The target is the flagellar FliJ protein from Treponema phagedenis.

Target sequence: MKRFVFSLEKLLHFRIFKEKQAEILLGKKTAECERIDIALKALAEKYKNSLYDLQPEKVNLHSASYFIDAQNYLTALNTKKEQLLTERVHAEMEREEARQVYIAAHREKEIISKLKEKKHREWKKLQQREEDNNLDDFVNTKYNVEE

Starting minibinder sequence: MSSKSGKSIAEIEKELSEVEAKFNSLFEKLKDLLESGAEPSEIEEVIEELKKAIKEMIKNGNFAKLIDALIEKLKKS

Modelled complex:
Amino acid sequence: MKRFVFSLEKLLHFRIFKEKQAEILLGKKTAECERIDIALKALAEKYKNSLYDLQPEKVNLHSASYFIDAQNYLTALNTKKEQLLTERVHAEMEREEARQVYIAAHREKEIISKLKEKKHREWKKLQQREEDNNLDDFVNTKYNVEE
Amino acid sequence: MSSKSGKSIAEIEKELSEVEAKFNSLFEKLKDLLESGAEPSEIEEVIEELKKAIKEMIKNGNFAKLIDALIEKLKKS
């Protein structure tokens, strides 16, 4: 039995490799976005906990300096929030760029992958026709039936 | 009777900015009173206003709400 051989097999393998490389990069950029989101949520918890520590029933305070120190800390948390949000916007831009590269690589791989499927179906039809013709030749030869 | 609905990012940011501005104004007033050697009763009055502002910040939760809303917006863009 003949085996199916695809003339563009090396090109298909290369495009599968490029798609995989783009997928890995997209995964790395996605993970960076997730890391920043986790840091932002942790910052929100610190802000909330700082406010709870300033509630009347939580404060053992006779000095105004305690509120001034808390103000400085909350201001620092706001500054860090802005820094992390700026980083998150940049990380999102990088993730979107990587996503577009992946989509293009996937499309290029799919073109060759679908061509291989089409050629394989055409090859199968040719093999079936050869088997059908061999049967017809056998019948014609054995029983002197021609044409 | 209170009603709950999703707030826009702009509404959350405005409410946070308003509450933080009030808190910051009270902080600057407290700082000025301390530097001027104001009466203890005057200082305690500002401290009580600060405690009220803090309770409002806790109740509204706008810092966390803003962060969550911005993360969600960035995921959709």

All structures and binding outcomes here are computed predictions, with no experiments behind them.

## Trial 1: Glu20 to Asp

The Glu20 to Asp variant was predicted to bind far worse than the starting design. On the binder's first helix, Glu20 had hydrogen-bonded to the target's Tyr47 and Asn78. Aspartate, with the same charge but one carbon less, only grazed Tyr47, which suggests that reach mattered. Elsewhere, binder Asn24 lost its hydrogen bond to target Gln71, and binder Ile67 lost contact with target Lys81.

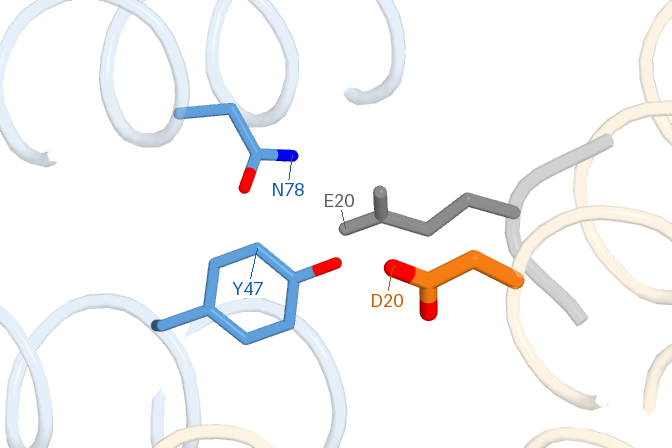
Glu20 to Asp beside target Tyr47 and Asn78, with the old side chain in gray, the new one in orange and target residues in blue. Only one of the repeated predictions is pictured each time, with dashes for its possible hydrogen bonds; the discussion ignores those that don't recur across predictions.

## Trial 2: Ala64 to Gly

Next came the binder's Ala64 to Gly, which badly hurt predicted binding. This third-helix alanine had only brushed target Ala44, yet without it the binder could not be placed reliably. So light a contact hardly explains that, though glycine's flexibility may have weakened the helix.

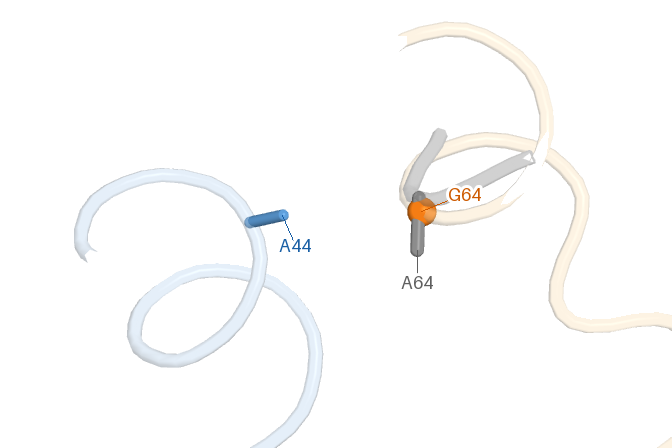
Binder Ala64 to Gly, shown with target Ala44.

## Trial 3: Ile71 to Val

I'd call Ile71 to Val a heavy loss for predicted binding. From the third helix, Ile71 had nestled against target Asp37, Leu40 and Lys41. Valine left the binding arrangement uncertain, perhaps because it was too short to fill that space.

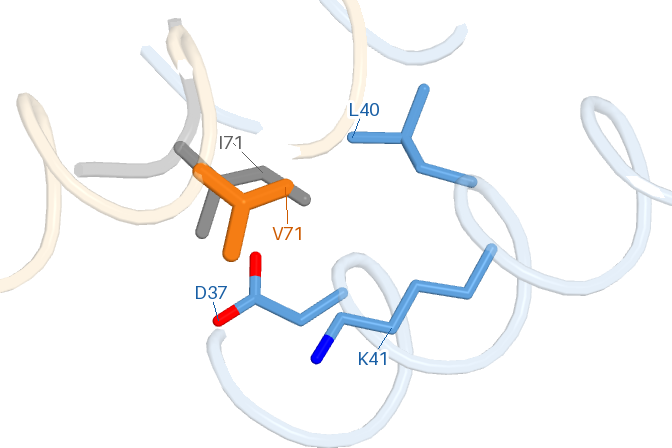
Ile71 to Val next to target Asp37, Leu40 and Lys41.

## Trial 4: Glu20 to Leu

Against the current lead, still the starting design, Glu20 to Leu ranked far lower for predicted binding. No dependable complex emerged. Leucine's hydrocarbon side chain cannot make glutamate's hydrogen bonds to target Tyr47 and Asn78, a likely reason for the drop.

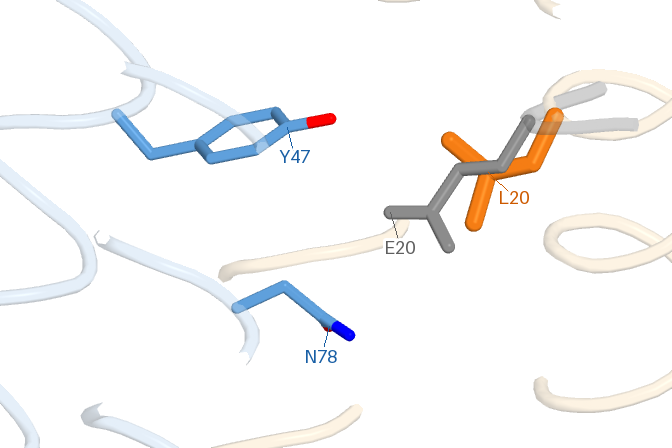
Glu20 to Leu with target Tyr47 and Asn78.

## Trial 5: Lys75 to Tyr

Changing Lys75 to Tyr left a much weaker predicted binder. Near the end of the third helix, the lysine had made only glancing contact with target Asp37 and Arg88. With tyrosine, the binder's position became unclear. A stiff ring may have been a poor fit among those charged side chains.

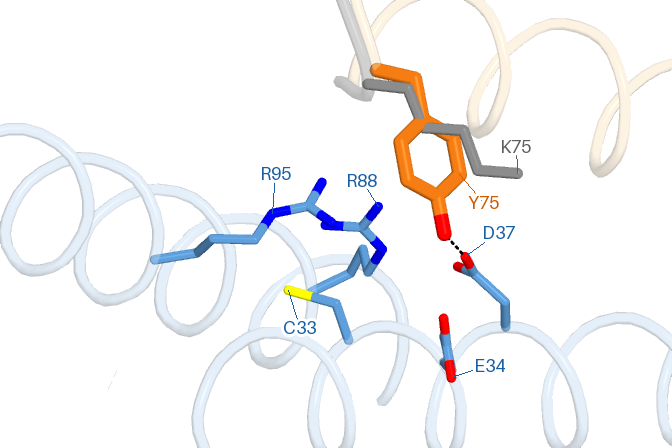
Lys75 to Tyr among target residues including Asp37, Arg88 and Arg95.

## Trial 6: Asn24 to Ile

For Asn24 to Ile, predicted affinity went sharply down. The first-helix asparagine had hydrogen-bonded to target Gln71, and the variant had no trustworthy placement. Isoleucine probably cost that bond while putting branched, greasy bulk beside a polar partner.

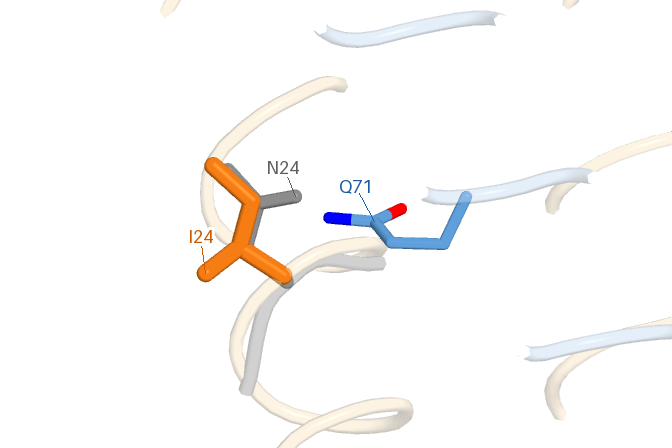
Asn24 to Ile near target Gln71, with the variant overlaid on the earlier design's pose.

## Trial 7: Lys75 to Glu

The Lys75 to Glu variant was predicted to bind far worse. Lysine's light contacts with target Asp37 and Arg88 gave way to an unresolved binding arrangement. Although glutamate could in principle pair with Arg88, repulsion from Asp37 may have counted for more.

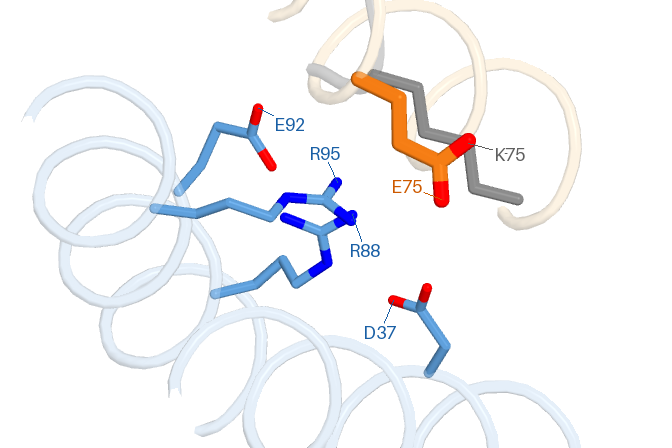
Lys75 to Glu with target Asp37, Arg88, Glu92 and Arg95.

## Trial 8: Lys75 to Arg

Then came Lys75 to Arg, which helped predicted binding. Where lysine had merely skimmed target Asp37, arginine formed a salt bridge with it. Its broad, hydrogen-bonding tip seems to have secured a firmer polar contact, enough to offset sitting near the target's similarly positive Arg88. This variant became the current lead.

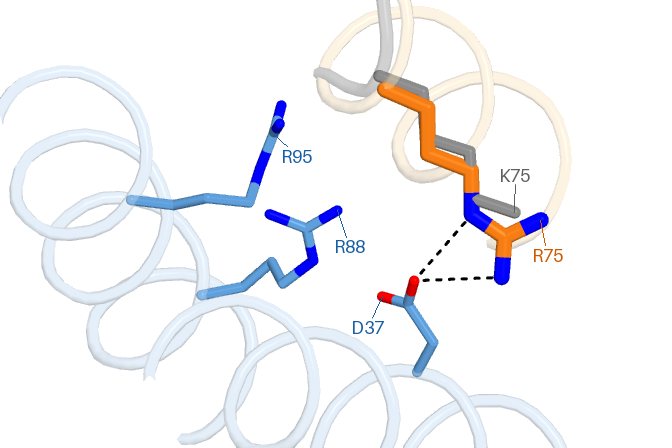
Lys75 to Arg with target Asp37, Arg88 and Arg95.

## Trial 9: Phe63 to Leu

I'd call Phe63 to Leu a major setback for predicted binding. The third-helix ring had lain against target Leu43, Ala44, Tyr47, Asn78 and Lys81, and leucine kept only Ala44 and Tyr47. Binder Glu20 also lost its hydrogen bond to target Asn78, while binder Ile67 and Ile71 lost touch with target Lys81 and Lys41, respectively. The large ring apparently helped seat its neighbours too.

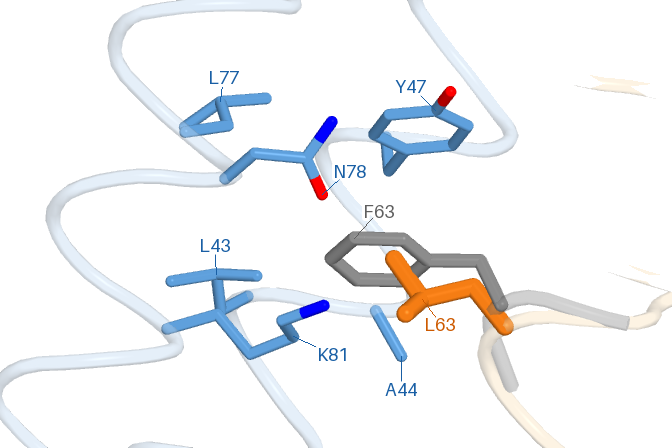
Phe63 to Leu against target Leu43, Ala44, Tyr47, Leu77, Asn78 and Lys81.

## Trial 10: Lys51 to Phe

Compared with the current lead, Lys51 to Phe ranked far lower for predicted binding. In that lead, this second-helix lysine only lightly met target Pro56 and Phe67, whereas phenylalanine pressed against both. The contacts don't explain the loss, and closer packing was evidently no guarantee of a better prediction.

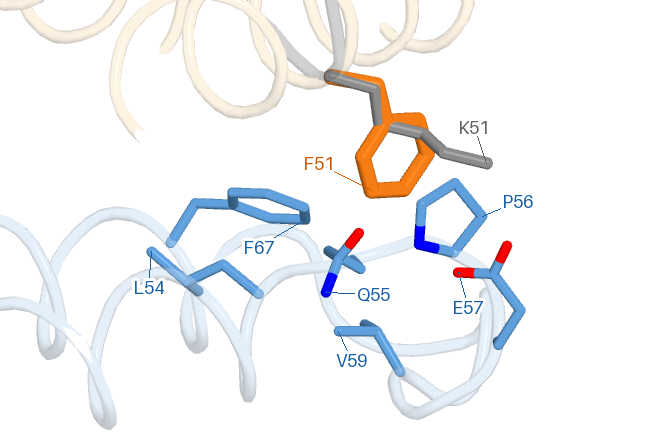
Lys51 to Phe near target residues including Pro56, Val59 and Phe67.

## Trial 11: Ile71 to Arg

Switching Ile71 to Arg made for a much weaker predicted binder, with no credible placement. Isoleucine had fitted against target Asp37, Leu40 and Lys41, and arginine brought a long, positive side chain to a spot beside that lysine. Taken with the valine result, this suggests a site particular about both size and hydrophobic character.

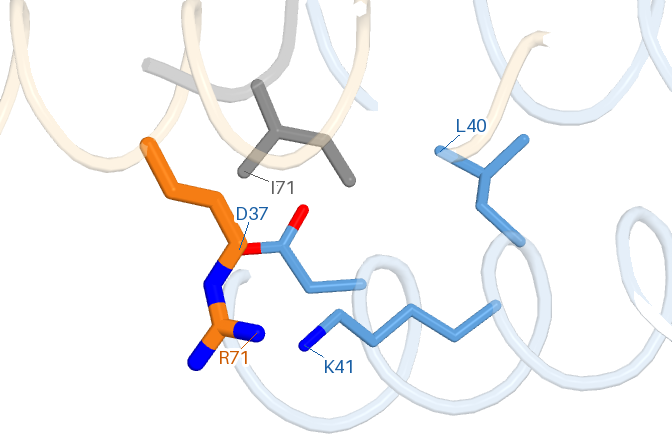
Ile71 to Arg beside target Asp37, Leu40 and Lys41.

## Trial 12: Glu20 to Tyr

With Glu20 to Tyr, predicted affinity fell steeply, and the complex could not be modelled with confidence. Tyrosine can hydrogen-bond, but its hydroxyl on a bulky ring probably could not reproduce glutamate's links to target Tyr47 and Asn78.

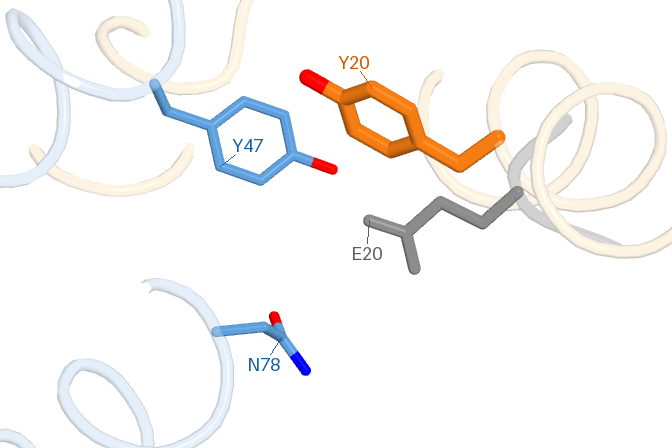
Glu20 to Tyr with target Tyr47 and Asn78.

## Trial 13: Asp68 to Gln

The Asp68 to Gln variant was predicted to bind about as well as the current lead. The third-helix aspartate had formed a salt bridge with target Lys41, which neutral glutamine only brushed. That bridge seemed to add little, as is common for charge pairs open to water. The lead kept Asp68.

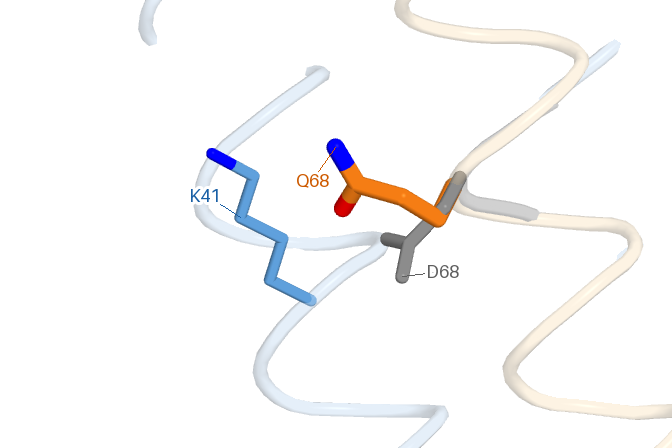
Asp68 to Gln next to target Lys41.

## Trial 14: Lys55 to Leu

Next was Lys55 to Leu, which left predicted binding essentially unchanged. Both side chains at this second-helix position just grazed target Gln55, so leucine apparently found little hydrophobic surface to use. The edit was not kept.

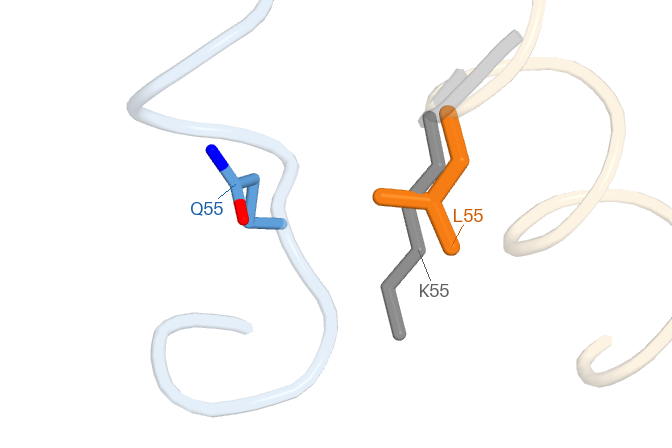
Binder Lys55 to Leu beside target Gln55.

## Trial 15: Lys59 to Glu

I'd call Lys59 to Glu neutral for predicted binding. Neither side chain, late in the second helix, made lasting contact with the target, which probably explains why reversing the charge mattered so little. Lys59 stayed.

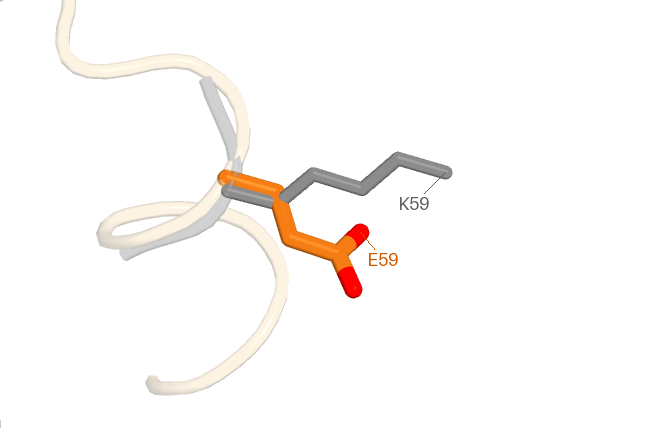
Lys59 to Glu, with no target residue close enough to be drawn.

## Trial 16: Ile47 to Leu

Set against the current lead, Ile47 to Leu ranked higher for predicted binding. The second-helix isoleucine had rested on target Ala64 and Phe67, but leucine held no consistent target contact, and binder Leu30 lost its contact with target Ala64. These changes don't account for the gain, although leucine's greater preference for helices may have helped. The edit joined Arg75 in the current lead.

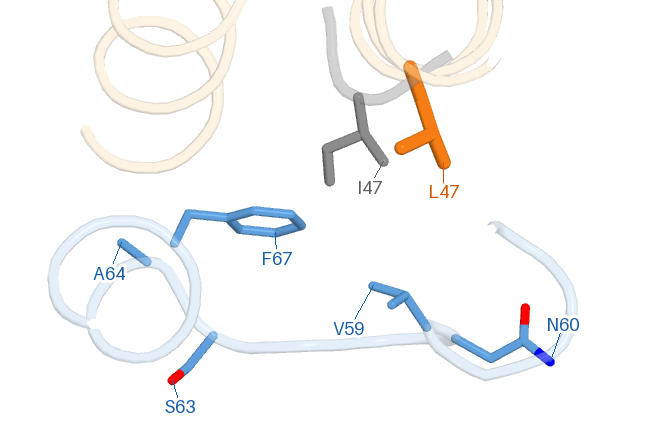
Binder Ile47 to Leu near target Val59, Asn60, Ser63, Ala64 and Phe67.

## Trial 17: Arg75 to Asn

Changing Arg75 to Asn left a roughly equal predicted binder. Asparagine gave up the salt bridge to target Asp37, but it removed the positive charge near target Arg88 and hydrogen-bonded to that residue and to target Arg95. The effects may have balanced, suggesting that a well-placed polar contact mattered here more than positive charge itself. The lead retained Arg75.

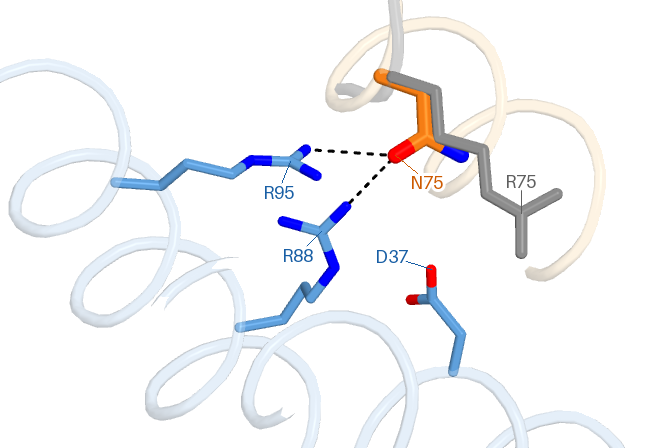
Arg75 to Asn with target Asp37, Arg88 and Arg95.

## Trial 18: Glu20 to Phe

For Glu20 to Phe, predicted affinity dropped a long way, and the binder found no reliable position. Phenylalanine has no polar group to offer target Tyr47 and Asn78. Alongside aspartate, leucine and tyrosine, it pointed to a need for both glutamate's length and its carboxylate.

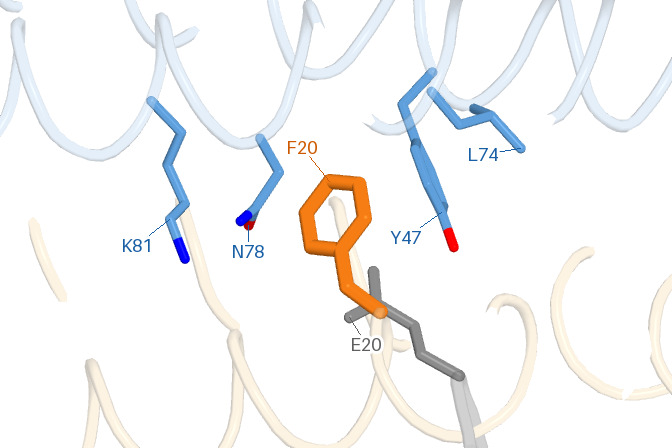
Glu20 to Phe among target Tyr47, Leu74, Asn78 and Lys81.

## Trial 19: Phe27 to Val

The Phe27 to Val variant was predicted to bind better. On the first helix, phenylalanine had leaned against target Phe67, Ile68 and Gln71, and valine kept Ile68 and Gln71. Meanwhile, binder Phe23 gained contact with target Gln71, binder Leu30 returned to target Ala64, and binder Glu48 met target Val59. The smaller side chain may have let the surrounding surfaces settle closer together. This edit was carried forward.

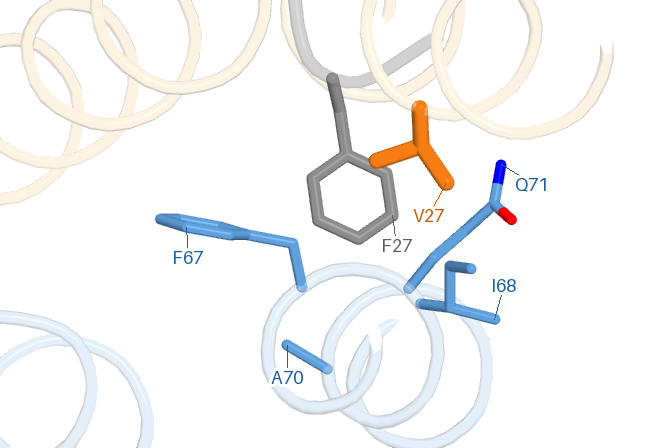
Phe27 to Val with target Phe67, Ile68, Ala70 and Gln71.

## What the target wants

The best design combined Lys75 to Arg, Ile47 to Leu and Phe27 to Val. It ranked far above the start for predicted binding, with a confidently modelled interface.

Final sequence: MSSKSGKSIAEIEKELSEVEAKFNSLVEKLKDLLESGAEPSEIEEVLEELKKAIKEMIKNGNFAKLIDALIEKLRKS

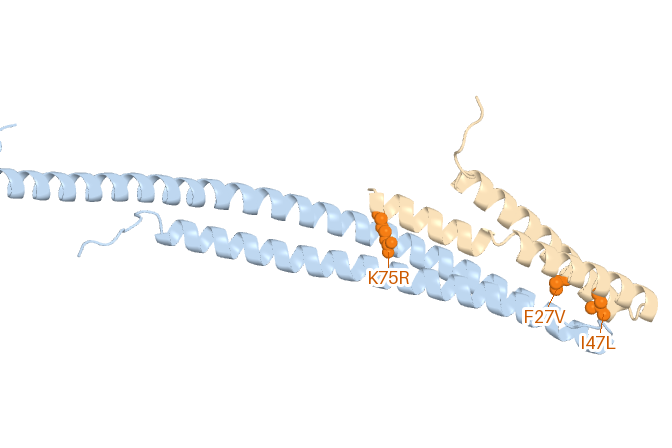
The final complex, with the target in pale blue, the binder in pale orange and the side chains changed from the start as orange spheres.

The predictions favor a mostly hydrophobic face with precisely placed polar contacts. On the binder's third helix, that means a large ring at Phe63, against target Leu43, Ala44, Tyr47 and Lys81, and isoleucine at position 71, against target Leu40 and its neighbours. Position 75 suits arginine or asparagine, each able to bond with the charged target patch around Asp37 and Arg88.

On the first helix, they favor Glu20 reaching target Tyr47 and Asn78, and the compact Val27 beside target Ile68. Target Gln71 appears to want polar partners, a role that passed from binder Asn24 to Glu28 and Lys31 in the final model. On the second helix they favor Leu47, which in that model did contact target Val59, Asn60, Ala64 and Phe67. Binder Leu50, Ile54 and Ile58 extended the hydrophobic face over target Phe67, Leu51 and Tyr52, though they were never varied.

Binder positions 55, 59 and 68 tolerated the substitutions tried. The predictions argue against replacing Glu20, shrinking Phe63, or shortening or charging Ile71. They also disfavor isoleucine at binder position 24, phenylalanine at 51, glycine at 64, and tyrosine or glutamate at 75.